# Fitting a minibinder to a beta-hydroxyacyl-ACP dehydratase

This site posed a problem of mixed chemistry. Greasy side chains lay among charged groups and backbone atoms, spread over loops, a strand and a helix. A binder had to cover the hydrocarbon while giving partners to any polar groups it pulled out of water.

The target was a beta-hydroxyacyl-ACP dehydratase from Planctomycetales, possibly just one domain of it. Nobody measured binding here: every structure and outcome was a computed prediction.

Target sequence: MPPPLLYDLSTFDENSPLFDIEAIRQINPQRFEMEQLTAVLHVDTELNGVVGYKDITENEFWARGHMPGYPIMPGVVICEAMAQLAGFFARKFDLLGGDYIGFGGMDKVRFRAPVYPNSRLFLMAQCVSIRARKLATFQFQGIVNGEMVASGEMIGAAINRL

Starting binder, 83 residues: SKEDMDEFLDLSFDSMKRMAQEILSSPNATPEEKKEARELFDEFVDIFVEFKRNGGLGMDFEEIYKRVVKIQERLLSLLISIH

Co-folded model of the target and the binder:
Amino acid sequence: MPPPLLYDLSTFDENSPLFDIEAIRQINPQRFEMEQLTAVLHVDTELNGVVGYKDITENEFWARGHMPGYPIMPGVVICEAMAQLAGFFARKFDLLGGDYIGFGGMDKVRFRAPVYPNSRLFLMAQCVSIRARKLATFQFQGIVNGEMVASGEMIGAAINRL
Amino acid sequence: SKEDMDEFLDLSFDSMKRMAQEILSSPNATPEEKKEARELFDEFVDIFVEFKRNGGLGMDFEEIYKRVVKIQERLLSLLISIH
């Protein structure tokens, strides 16, 4: 049974992101094949939520090999895109502090439908708890063409360079 | 007061976000005007985050107020010019 949607996507103009790729690159360190977040559409400082998307192309690094002749976005790459969205919000709005936001774990992850090239994967995350200002739990959802394709929880952890 | 500044920044966040989104969605705004709207909103977010980090400890509240009002005025001016 899919969870209720975190945000109503119809309220956002996907063609007019609040943070474009240049703004994302100023916060997120990933580059080249590891860039898995195209734009941020909305930020919610009351519930600590964020909405964005990744455009899925035929030229993704996984498309040739996952699977040959039948490209499908790997579930772990969907999770990486979610981590980049949650990490962007956590760093931009200083939720945790630290030099980096690390990927601390996942729970309740469901992949509900395949994600194909030539699609827009909407990504939504909302922080549901913060512990000791060093650990944040985010609920996340992925949506393509109005259908929830992924959901779960992930933990972000503040990491300092010692 | 700290509480007054907290409330001011919260109300300003919603107002600034809406103004920026309106400029960004406007067919009458040039790419340069849209870039400026993003930069102005980003500047406000920096102020907002800095204040919220520790309740404004060590910050000049009057200077913060003036900086925020300047951003708001520039966003409003841009909105008027593209309406």
């Amino acid at each position: 049974m899919p969870p209720p949607l975190l945000y109503d996507l119809s309220t956002f103009d996907e063609n007019s992101p609040l943070f474009d790729i240049e703004a994302i690159r100023q916060i997120n360190p990933q580059r080249f094949e590891m860039e898995q977040l195209t734009a941020v559409l909305h930020v919610d400082t009351e519930l600590n939520g964020v909405v964005g998307y990744k455009d899925i192309t035929e030229n993704e690094f996984w498309a040739r090999g996952h699977m040959p002749g039948y490209p499908i976005m790997p579930g772990v790459v969907i999770c990486e895109a979610m981590a980049q969205l949650a990490g962007f919000f956590a760093r931009k709005f200083d939720l945790l502090g630290g030099d980096y936001i690390g990927f601390g774990g996942m729970d309740k992850v469901r992949f509900r439908a395949p994600v194909y090239p030539n699609s827009r994967l909407f990504l939504m995350a909302q922080c549901v708890s913060i512990r000791a200002r060093k650990l944040a739990t985010f609920q996340f959802q992925g949506i393509v063409n109005g259908e929830m394709v992924a959901s779960g929880e992930m933990i972000g952890a503040a990491i300092n360079r010692l | 007061s700290k509480e007054d500044m907290d409330e001011f920044l919260d109300l300003s966040f919603d107002s600034m976000k809406r103004m920026a989104q309106e400029i960004l969605s406007s067919p009458n705004a040039t790419p340069e005007e849209k870039k400026e709207a993003r930069e102005l909103f980003d500047e406000f977010v920096d102020i907002f985050v800095e204040f919220k980090r520790n309740g404004g400890l060590g910050m000049d509240f009057e200077e913060i107020y003036k900086r925020v009002v300047k951003i708001q005025e520039r966003l409003l001016s841009l909105l008027i010019s593209i309406h």

The binder faced the target with its first two helices. Each round was built on, and compared with, the best design so far, called the current lead.

## Round 1: L24Q

Binder Leu24, in helix 1, rested against target Leu18 and made a backbone hydrogen bond to target Ser16. The predicted effect of L24Q was weaker binding. The variant could not be placed reliably, perhaps because a polar amide made a poor cover for Leu18.

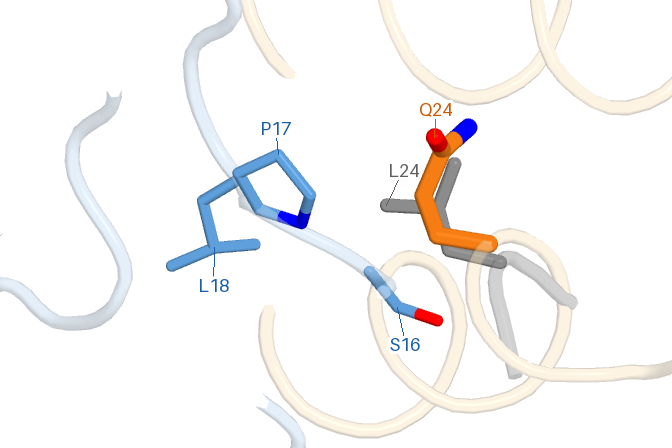
L24Q overlaid on the earlier pose near target Ser16, Pro17 and Leu18, with the old side chain gray, the new one orange and target residues blue. The close-ups each come from a single predicted structure, whose polar contacts are dashed; only those that persist from model to model count as bonds in the text.

## Round 2: S25A and S77F

Binder Ser25 hydrogen-bonded to target Asp13, while Ser77, in helix 3, had no lasting contact. Relative to the current lead, this pair lowered predicted affinity and left the pose uncertain. Alanine has no hydroxyl to offer Asp13, but the bulky new phenylalanine could also have been responsible.

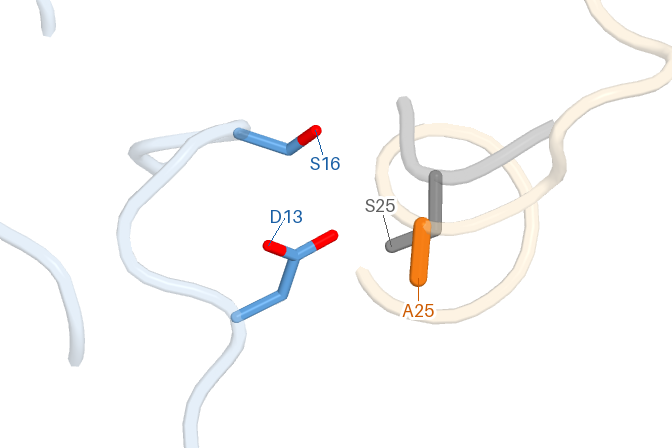
S25A beside target Asp13 and Ser16.

## Round 3: R38I

Binder Arg38, in helix 2, hydrogen-bonded to the backbone of target Pro17. The affinity forecast for R38I was a decline, with no dependable binding mode. Isoleucine's side chain cannot donate to a carbonyl, so the binder probably lost a tether to this loop.

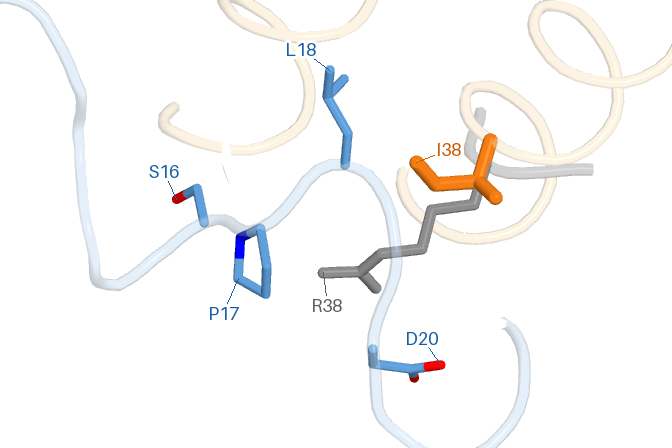
R38I near target Ser16, Pro17, Leu18 and Asp20.

## Round 4: D42N

Binder Asp42 formed a salt bridge with target Lys92. With D42N, the model predicted about the same binding as before. Asn42 hydrogen-bonded to target Lys92 and Gln26, which apparently made up for the missing charge. The mutation was not kept.

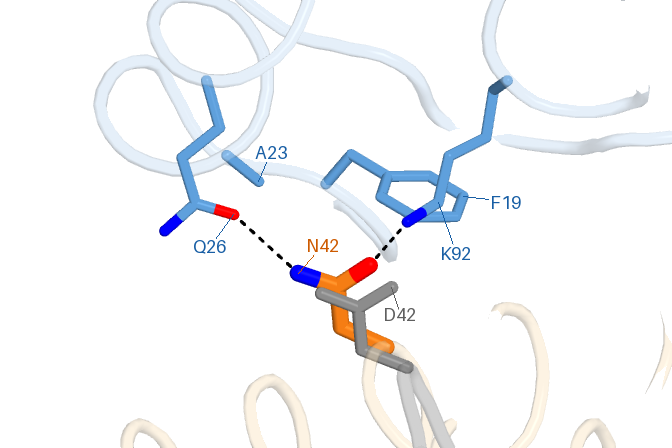
D42N among target Phe19, Ala23, Gln26 and Lys92.

## Round 5: V45E

Binder Val45 sat against target Lys92 and Phe93. After V45E, the binder was predicted to bind more loosely, and its position was unresolved. A nearby lysine can make glutamate look attractive, but pressing a carboxylate against an aromatic ring probably cost too much in lost hydration.

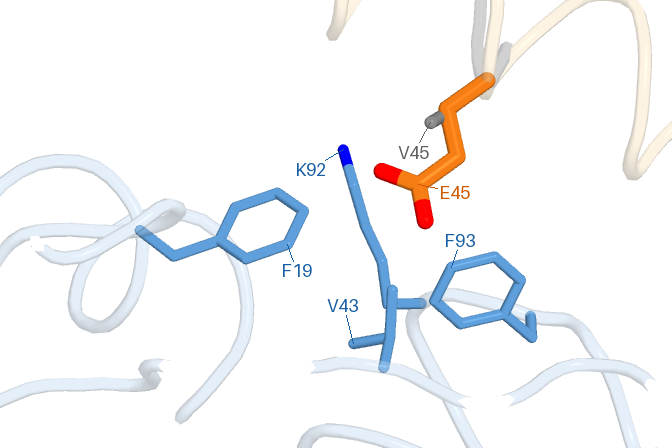
V45E overlaid on the earlier pose near target Phe19, Val43, Lys92 and Phe93.

## Round 6: K17E and S25N

Binder Lys17 touched target Leu18 and His42 and hydrogen-bonded to the Val43 backbone; binder Ser25 bonded to target Asp13. In this binder, K17E with S25N left predicted binding essentially unchanged.

Glu17 retained the Leu18 contact and backbone bond, and now hydrogen-bonded to His42. Asn25 merely touched Asp13, and binder Gln21 left target Leu18. Gains and losses may have cancelled, and neither mutation was kept.

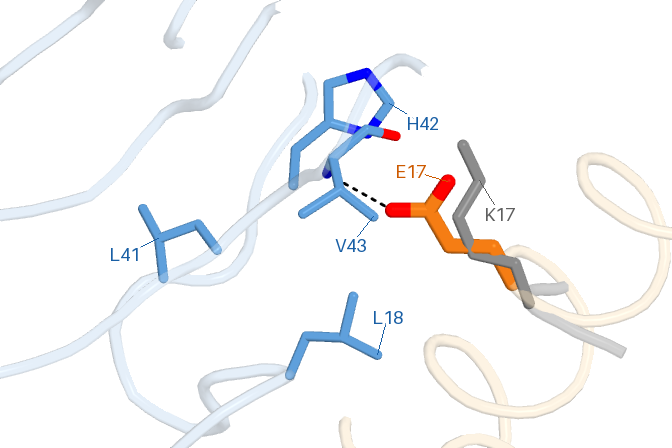
K17E beside target Leu18, Leu41, His42 and Val43.

## Round 7: L24Y and V49A

Binder Leu24 covered target Leu18, and Val49, in helix 2, met target Phe93. The expected effect of the pair was weaker binding, and no convincing complex emerged. Tyrosine may have crowded the loop, or alanine may have fallen short of Phe93.

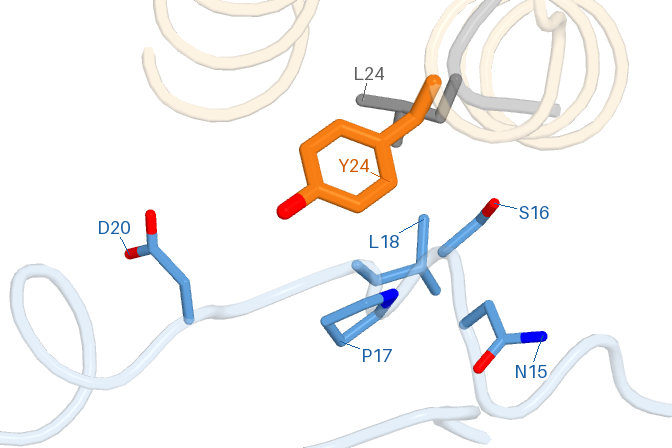
L24Y overlaid on the earlier pose near target Asn15, Ser16, Pro17, Leu18 and Asp20.

## Round 8: S26D and V49S

Binder Ser26 lay in a loop without a regular target partner, whereas Val49 contacted target Phe93. Computed affinity fell below the current lead's, and the docking was doubtful. A small polar serine facing Phe93 seemed the likelier cause, though the added charge could have contributed.

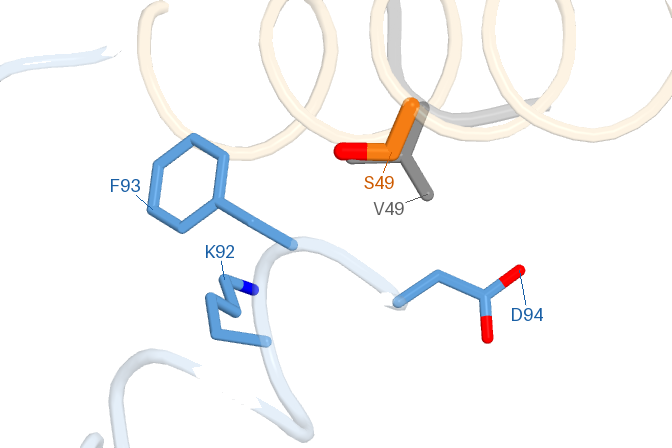
V49S overlaid on the earlier pose near target Lys92, Phe93 and Asp94.

## Round 9: F13T and R53E

Binder Phe13 spanned target Val43, Thr45 and Phe93, and binder Arg53 paired with target Asp94. The prediction was a drop in affinity, without a trustworthy pose. Removing a broad ring and reversing a complementary charge were both plausible causes, and this round could not separate them.

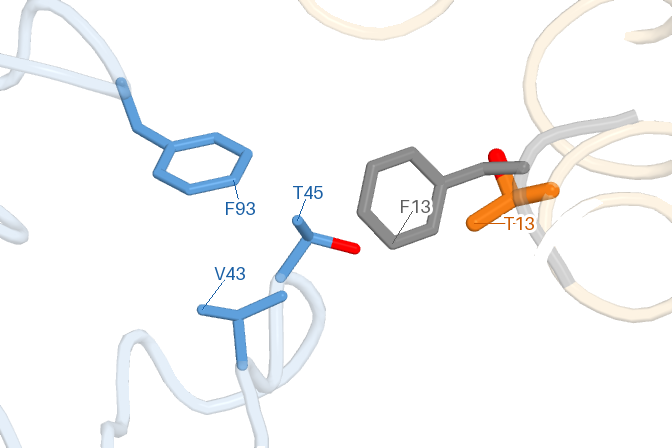
F13T overlaid on the earlier pose near target Val43, Thr45 and Phe93.

## Round 10: L24V and F48N

Binder Leu24 lay on target Leu18, and binder Phe48 on target Thr45. With these mutations, the binder was expected to hold less avidly, and its placement was unclear. Both reduced nonpolar surface. Every replacement of Leu24 had now fared worse, hinting that its shape mattered, although only L24Q was tested alone.

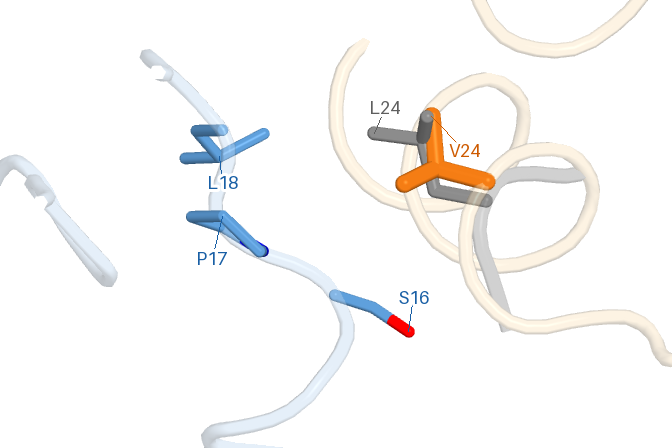
L24V overlaid on the earlier pose near target Ser16, Pro17 and Leu18.

## Round 11: F41H

Binder Phe41, in helix 2, leaned against target Phe19. After F41H, the modelled grip was looser and no clear arrangement appeared. Histidine is aromatic too, but its smaller, more polar ring presumably suited this greasy spot less well.

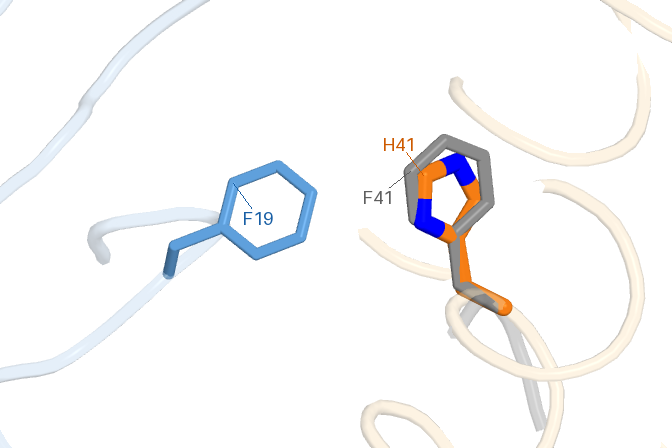
F41H overlaid on the earlier pose near target Phe19.

## Round 12: Q21W and V49S

Binder Gln21 touched target Leu18, and binder Val49 touched target Phe93. Together, these mutations reduced predicted binding and left the orientation in doubt. V49S had now appeared in two setbacks, making it a suspect, but tryptophan's bulk could have been a separate problem.

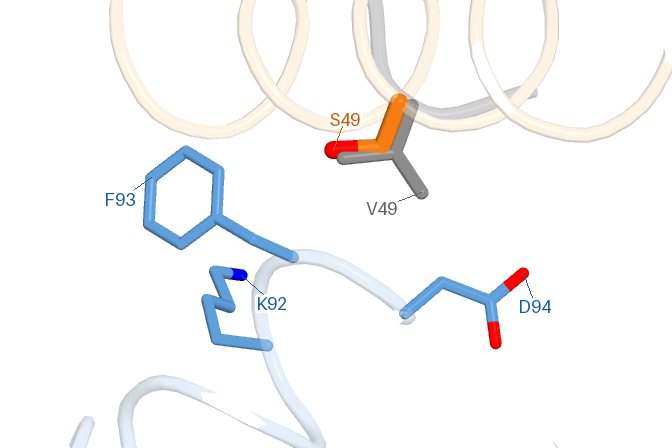
V49S overlaid on the earlier pose beside target Lys92, Phe93 and Asp94.

## Round 13: F41L

This mutation also replaced binder Phe41, the neighbor of target Phe19. The computed effect of F41L was weaker binding, without a credible pose. Since neither aromatic histidine nor hydrophobic leucine sufficed, the position seemed to need a large ring that was also nonpolar.

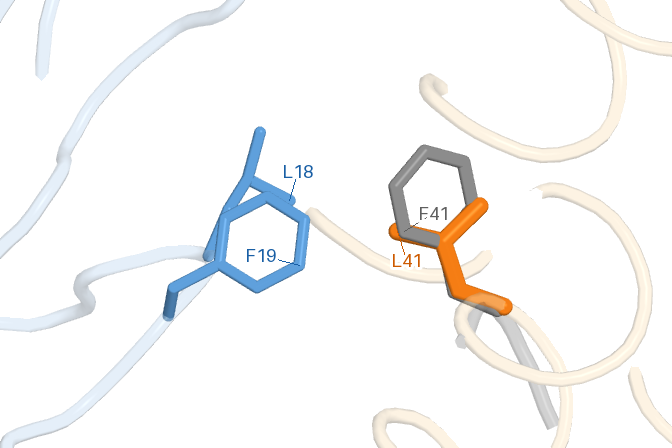
F41L overlaid on the earlier pose near target Leu18 and Phe19.

## Round 14: V49K and R53P

Binder Val49 and Arg53 engaged target Phe93 and Asp94, respectively. Against the current lead, predicted affinity was lower and the complex poorly defined. Lysine brought charge to a nonpolar contact, while proline ruled out the salt bridge and may have distorted helix 2. The starting design remained the current lead.

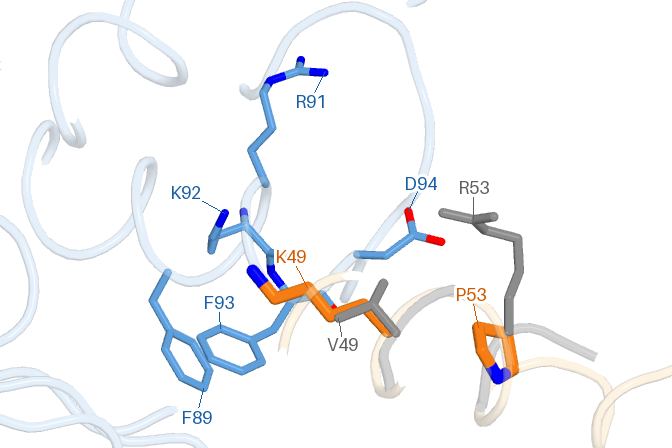
V49K and R53P near target Phe89, Arg91, Lys92, Phe93 and Asp94.

## Round 15: K17Q

Binder Lys17 lay against target Leu18 and His42, bonding to the Val43 backbone. The affinity forecast for K17Q was a large improvement, and this variant became the current lead.

Gln17 kept those interactions, hydrogen-bonded to His42 and nestled against Val43. Binder Gln21 traded its Leu18 contact for hydrogen bonds to target His42 and the Leu41 backbone. Binder Phe41 reached target Val43, and binder Asp14 no longer sat near the like-charged target Glu46.

A neutral amide can both donate and accept hydrogen bonds, which probably suited this strand. Glu17 had also bonded to His42, with no net gain alongside S25N, so the wider rearrangement may have mattered more than that bond.

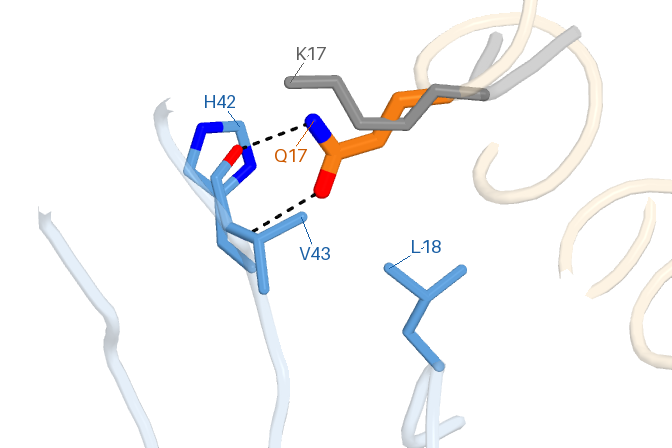
K17Q beside target Leu18, His42 and Val43.

## Round 16: D6S and V45I

Binder Asp6, in helix 1, had no persistent target contact, while Val45 met target Lys92 and Phe93. With D6S and V45I, the binder was predicted to bind more avidly, and both joined K17Q in the current lead.

Ser6 still had no steady partner, and Ile45 kept valine's neighbors. Binder Gln21 regained target Leu18, but binder Phe41 left target Phe19, and binder Asp46 lost its salt bridge to target Lys92. These contacts did not clearly explain the gain. Isoleucine's extra carbon may have filled space better, but neither mutation was tested alone.

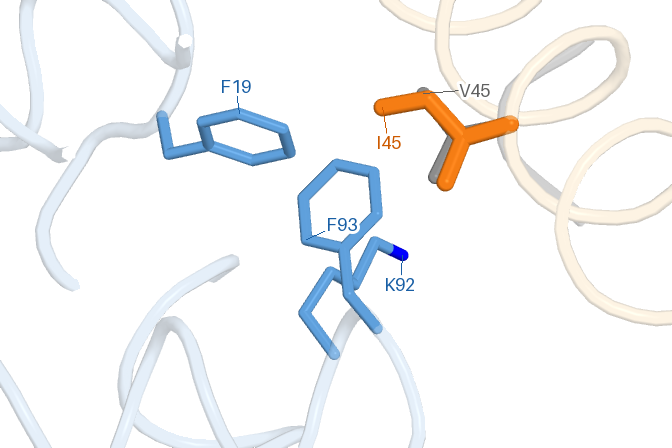
V45I near target Phe19, Lys92 and Phe93.

## Round 17: R53E

Binder Arg53 still formed its salt bridge with target Asp94. After R53E, the binder was expected to bind more loosely, so the current lead stood. Glu53 placed a negative charge near Asp94, presumably turning attraction into repulsion.

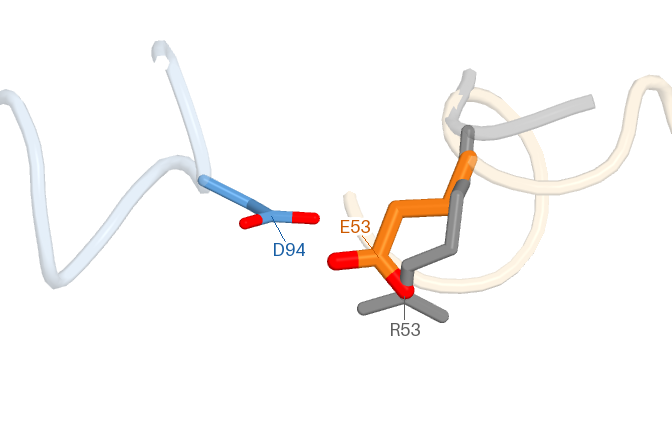
R53E beside target Asp94.

## The resulting design

The best design, from round 16, carried D6S, K17Q and V45I. It was predicted to bind far better than the start, with a confidently modelled interface.

Final sequence: SKEDMSEFLDLSFDSMQRMAQEILSSPNATPEEKKEARELFDEFIDIFVEFKRNGGLGMDFEEIYKRVVKIQERLLSLLISIH

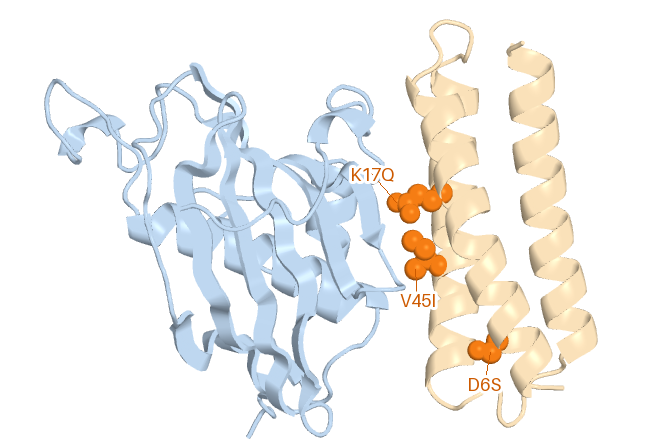
The final complex, with the target pale blue, the binder pale orange and side chains that differ from the start as orange spheres.

## What this target wants

The predictions favored neutral amides at binder positions 17 and 21, hydrogen-bonding to target His42 and the neighboring strand backbone.

Around these, they favored nonpolar cover: binder Leu24 on target Leu18, Phe41 on Leu18 and Val43, and isoleucine or valine at 45 against Lys92 and Phe93. Binder Phe13, Phe48 and Val49 completed the cover of target Val43, Thr45 and Phe93, though they were changed only in pairs with other residues.

Among the polar contacts, the models preferred binder Arg38 for the target's Pro17 backbone and Arg53 for its Asp94. Binder position 42 tolerated aspartate or asparagine opposite target Lys92.

The changes to avoid, by these predictions, were smaller or more polar side chains at binder positions 24 and 41, a hydrocarbon at 38, and an acid at 45 or 53.